User: What surface of the target does this nanobody cover? The target is a DUF4440 domain-containing protein from Rhabditida.

Target sequence: MALSTEQIHEILKELEVSRAADLKSKDLDRLVTNNYHPDGIMIMHGPDGVKTFYGREAHKEAVRPFLFADNTDSQLTTTYVESSRDGEFIIRCGTYQFGSSTKEHKFEVIFRKLNGKYLIYHQDVHYCPDSP

Starting nanobody: QVQLQESGGGLVQAGGSLRLSCAASGSVSSVFIFGWYRQAPGKEREQVAGIISDGSTMYADSVKGRFTISRDNDTVYLQMNSLKPEDTAVYYCAAHTFGPDDDSSLETYWGQGTQVTVSS

Predicted complex (target, then binder):
């Protein structure tokens, strides 16, 4: 069954609380196992290219530089959520701003259900500076 | 290959300030995060602050509000205010890069470190 918008927001809030606890633990295996789908993909957009991290071992490498800092000063705004008709996937769309930049960037994260929990299945992360 | 050289460490009384600098050279344009890390005697190295190529900054809880990371071209700074004896450590600059066309790994380059000693 598809999830209502209210149900999706409730799920995302619970996931945010759980992820915050995992980050505070400083346990890389715990963070990745609890938050990332084993078949998931993270795409990182860097200054001179794009790098794809597939699977949990690669996800550990991608998140390692962030594990020991508890937040960033980037601001995210969710503008749209939806579930697939069978409730297997949740799509979260929004915008974010880097630091003091005035430019907004679009983001999309896809969660996929595994053993009753929604895990990050597809995520784009942009580390590129603003265009001149 | 990224090469990093820290400077600006020293001895300071509690409540004082220091500014660390990290001069980066080589393939600096490939760096997506510069970080400051520290290691006290008998402790594991820990992240203190980071600055992402998109301009975002990150801080450990223990230094939030007291330390500021910034970047000007190929030099990364750590402004350390309201220093405490617990901040005594060797401070390391780090550069995290996308390495060669390898989908599964990152490369991290380290400076040699600069000592910060905060006396009570």
């Amino acid at each position: 069954m598809a999830l209502s918008t209210e149900q999706i927001h409730e799920i995302l809030k619970e996931l945010e609380v759980s992820r915050a606890a995992d980050l505070k633990s400083k346990d890389l295996d715990r963070l990745v196992t609890n938050n990332y789908h084993p078949d998931g993909i993270m795409i990182m957009h860097g200054p001179d290219g794009v790098k794809t991290f597939y699977g949990r071992e690669a996800h550990k490498e991608a998140v390692r530089p962030f594990l020991f800092a508890d937040n960033t000063d980037s601001q995210l705004t969710t503008t749209y959520v939806e579930s697939s008709r069978d409730g297997e996937f949740i799509i979260r769309c929004g915008t974010y701003q880097f630091g003091s930049s005035t430019k907004e960037h679009k983001f999309e994260v896809i969660f996929r259900k595994l053993n009753g929990k929604y895990l990050i299945y597809h995520q784009d992360v942009h580390y590129c500076p603003d265009s001149p | 290959q990224v090469q990093l050289q820290e400077s600006g460490g020293g001895l300071v009384q509690a409540g004082g300030s220091l500014r660390l600098s990290c001069a980066a050279s080589g393939s600096v344009s490939s760096v997506f995060i510069f970080g400051w890390y520290r290691q006290a005697p008998g402790k594991e190295r820990e992240q203190v602050a980071g600055i992402i190529s998109d301009g975002s900054t990150m801080y450990a809880d223990s230094v939030k509000g007291r330390f500021t990371i910034s970047r000007d071209n190929d030099t990364v700074y750590l402004q350390m205010n309201s220093l405490k004896p617990e901040d005594t450590a060797v401070y390391y600059c780090a550069a995290h890069t996308f390495g060669p066309d390898d989908d599964s790994s990152l490369e991290t380059y380290w400076g040699q470190g600069t000592q910060v000693t905060v006396s009570s």

Model: It covers strands bearing target M44, K51, F53 and Y127, a helix bearing P65 and F66, and nearby loops. Numbering runs sequentially along each chain. All structures and outcomes here are computed predictions, not laboratory measurements.

User: The first step edits the binder with I33V/G55T/D102Y. What happens?

Model: This is expected to hurt badly. In CDR1, I33 rests against target F66, while G55 in CDR2 makes no lasting contact and D102 in CDR3 only grazes target K51. The variant cannot be placed reliably, so no single edit can be blamed.

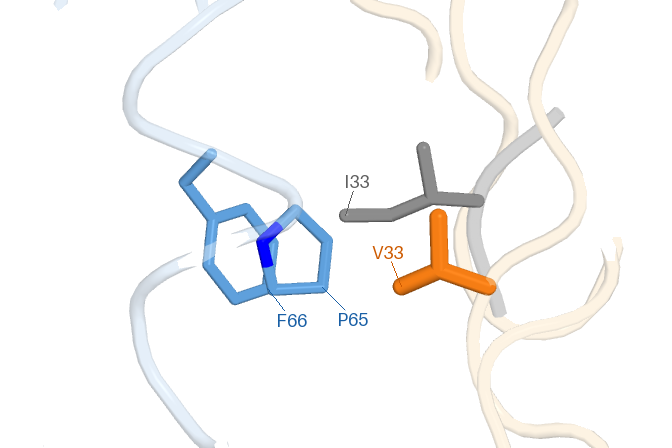
I33V near target P65 and F66, with the old side chain gray, the new one orange and target residues blue. These views use one predicted model apiece and draw its polar contacts as dashes; a bond that most other predictions lack is treated as absent in the text.

User: What about S29Q in CDR1?

Model: It is expected to help, and becomes the current lead. Serine brushes target P47, and the longer glutamine also brushes D48. Binder S104 gains contact with target F53, but these small changes do not clearly explain the gain.

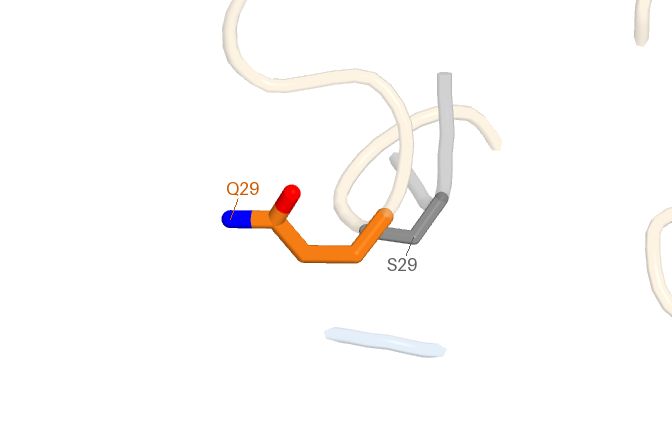
S29Q, with no target residue close enough to draw.

User: And Q29L/S56W/P100V?

Model: By the model, binding is far less likely. In the lead, CDR2's S56 touches target F98 and hydrogen-bonds to target S101, while the backbone of CDR3's P100 bonds to target K51. The variant has no dependable placement; tryptophan's bulk or the loss of proline's rigidity could be responsible.

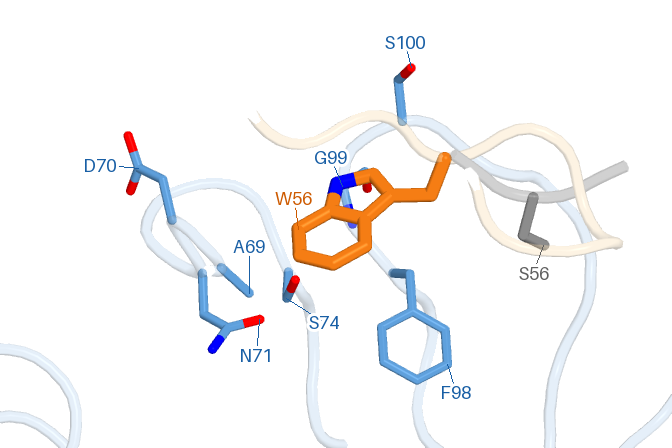
S56W near target A69, D70, N71 and F98.

User: How does D54L/H96W/G99W fare?

Model: It is expected to hurt severely, leaving the binding geometry uncertain. Binder D54 hydrogen-bonds to target K103 and H105, H96 lies against target P65, and G99's backbone bonds to target K51. Removing a polar group and adding two large rings may disrupt this fit.

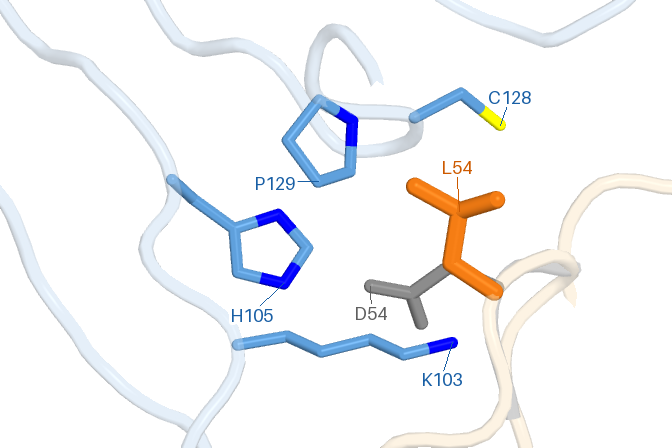
D54L, laid onto the earlier design's pose, near target K103, H105, C128 and P129.

User: What does S105R in CDR3 do?

Model: It makes binding much less likely, by the model, and no reliable complex emerges. Serine only skims target K51 and F53. A long, positive arginine might crowd them or repel the lysine.

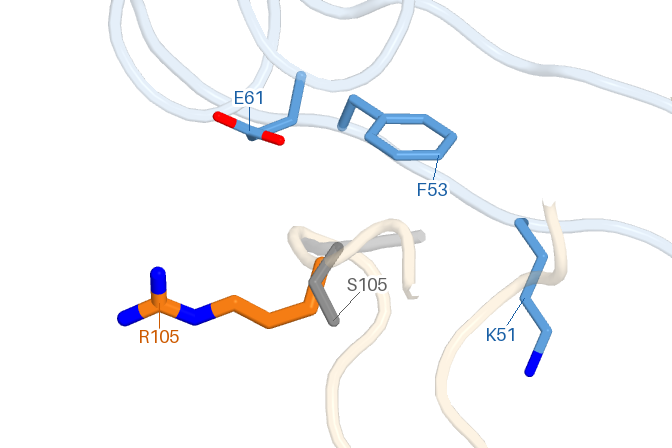
S105R near target K51, F53 and E61.

User: And G99S, in the same loop?

Model: That is expected to hurt. Serine keeps the backbone bond to target K51, but binder P100 loses its own, and binder S104 leaves target F53. Glycine's flexibility probably lets the loop line these contacts up.

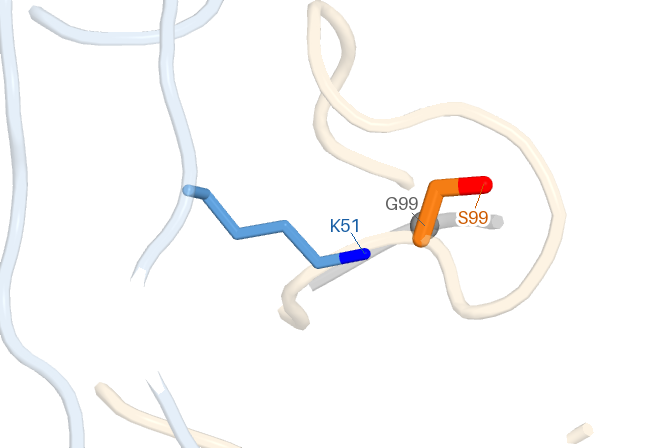
G99S beside target K51.

User: What comes of S30H in CDR1?

Model: The variant is far less likely to bind, by the model. Serine lightly touches target P47 and D48; with histidine, the nanobody finds no convincing position. Space may be tight, though the contacts do not establish that.

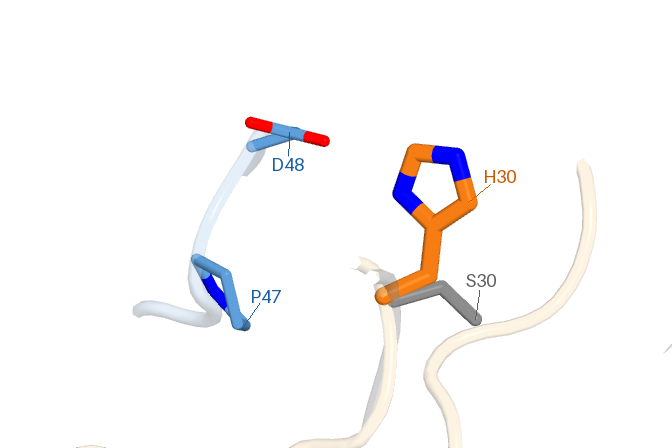
S30H near target P47 and D48.

User: How about S56P/Y59T in CDR2?

Model: The pair is expected to do considerable harm, and its placement is unresolved. Proline cannot reproduce serine's side-chain hydrogen bonding and restricts the backbone. Binder Y59 bonds backbone to backbone with target D70, which either edit might disturb.

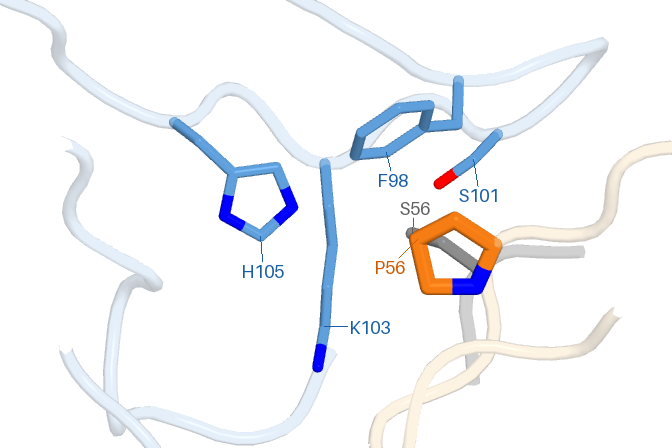
S56P near target F98, S101, K103 and H105.

User: And S56T/L106I?

Model: Together they are expected to help, giving a new current lead. T56 stays against target F98 but drops the bond to S101. In CDR3, I106 keeps target F53, E61 and A62 but releases P65. Binder M58 also loses target A69, and binder K64 its salt bridge to target D70. These losses leave the improvement unexplained.

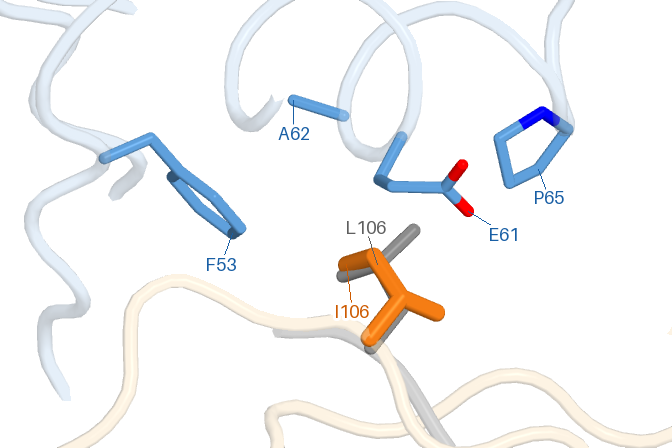
L106I near target F53, E61, A62 and P65.

User: What about I33L/S53A/M58L?

Model: Binding is more likely, by the model, so all three carry forward into the current lead. L33 still meets target P65 and F66, and A53 in CDR2 still meets target P47. L58, also in CDR2, keeps target F66, F68 and F98, exchanging N71 for A69. A few contacts elsewhere disappear, including binder Q47's bond to target P65. The new side chains may fit these nonpolar surfaces better, but their contributions cannot be separated.

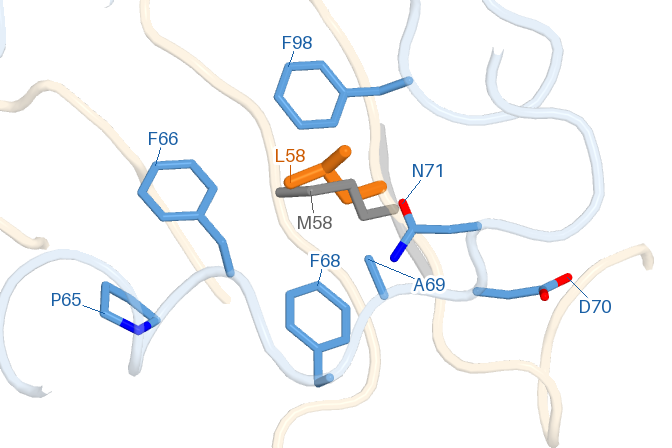
M58L near target F66, F68, A69, N71 and F98.

User: How does T56H/L58F/Y59F turn out?

Model: It is expected to hurt greatly. The lead's T56 hydrogen-bonds to target H105, whereas histidine merely touches it. F58 trades target F68 for N71, while F59 preserves the backbone bond to target D70. Binder Q47 regains its bond, but I52, D54 and S104 each lose a contact, suggesting that the added rings shift the fit.

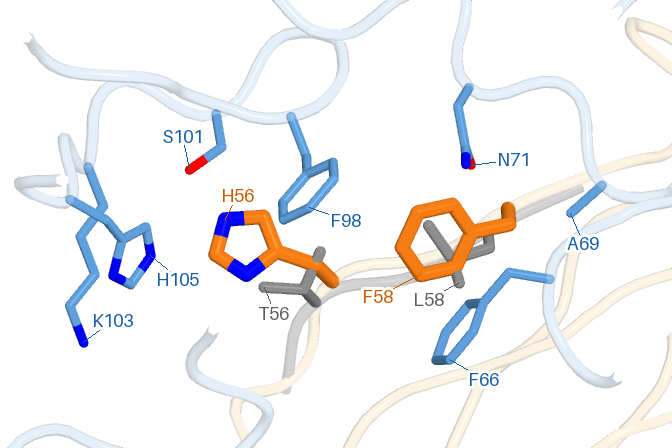
L58F and T56H near target F66, A69, N71, F98 and H105.

User: And F98H in the binder's CDR3?

Model: By the model, it is much less likely to bind. Phenylalanine covers target M44, G46, V50 and K51; histidine keeps only K51 and picks up F53. Several CDR2 contacts also vanish. The smaller, more polar ring seems poorly suited to this largely nonpolar patch.

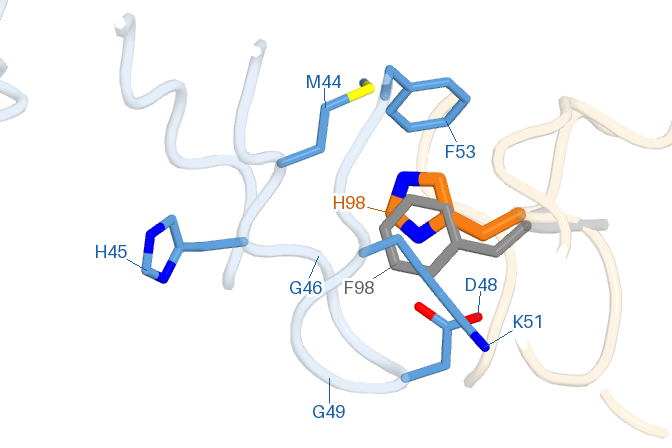
Binder F98H near target M44, G46, K51 and F53.

User: What does I52W in CDR2 do?

Model: It is expected to hurt sharply. Tryptophan touches the same target residues as isoleucine: F66, F98 and Y127. However, binder A53 loses target P47, and binder D54 loses target K103 and H105. The large ring probably displaces the loop, and new contacts from binder residues 54, 56 and 57 do not compensate.

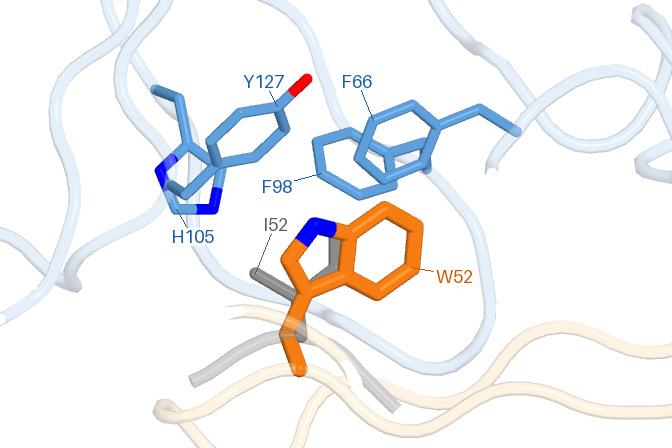
I52W near target F66, F98, H105 and Y127.

User: What about D54M/L58I?

Model: This makes binding far less likely, by the model. Methionine gives up aspartate's contact with target K103 and bond to H105, only brushing C128. I58 keeps target F66, F68 and A69 but loses target F98, as does binder I52. Either the lost polar group or the altered branching could matter.

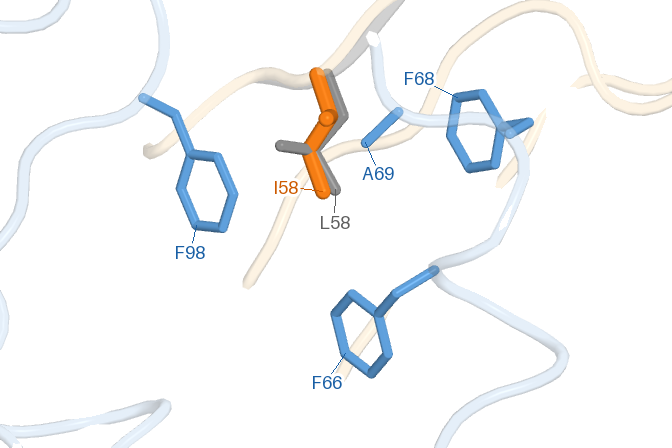
L58I near target F66, F68, A69 and F98.

User: And L33G?

Model: That is expected to hurt a great deal. Leucine lies against target P65 and F66, while glycine holds no stable contact, probably leaving a gap over the helix. Binder T56 also loses its bond to target H105.

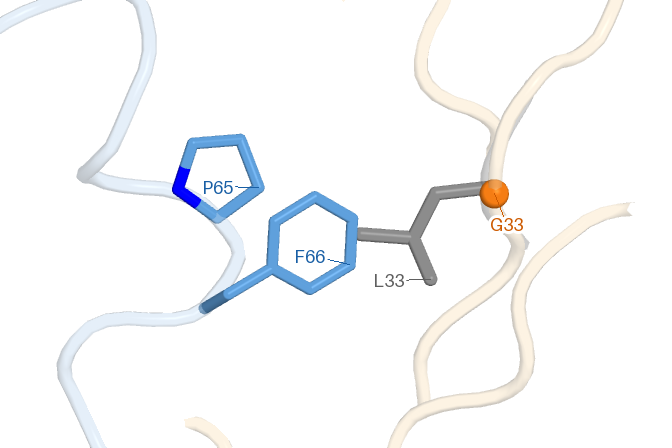
L33G near target P65 and F66.

User: Which design is best overall?

Model: The one carrying S29Q/I33L/S53A/S56T/M58L/L106I. By the model, it is far more likely to bind than the start, and its interface is confidently predicted.

Final nanobody: QVQLQESGGGLVQAGGSLRLSCAASGSVQSVFLFGWYRQAPGKEREQVAGIIADGTTLYADSVKGRFTISRDNDTVYLQMNSLKPEDTAVYYCAAHTFGPDDDSSIETYWGQGTQVTVSS

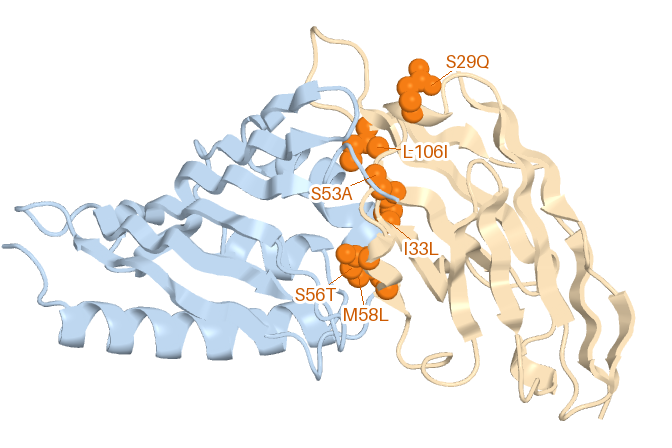
The final complex, with the target pale blue, the binder pale orange and side chains that differ from the start as orange spheres.

User: So what does this target want from a binder?

Model: The predictions favor medium-sized aliphatic side chains around target F66: binder L33, I52 and L58. They also favor phenylalanine at binder 98, over target M44 and V50. Binder F32 and I106 extend this nonpolar coverage to target P47 and F53, respectively.

Polar contacts complete the modelled interface. Binder D54 and T56 bond to target H105, and binder Y59 and K64 engage target D70. Target K51 bonds to the backbone at binder G99 and P100 and forms a salt bridge with binder D103.

The predictions argue against tryptophan at binder 52, glycine at 33, histidine at 30 or 98, arginine at 105, and replacing G99. Nonpolar replacements for D54 and rings at 56 or 58 also look unfavorable, though they appear only alongside other edits.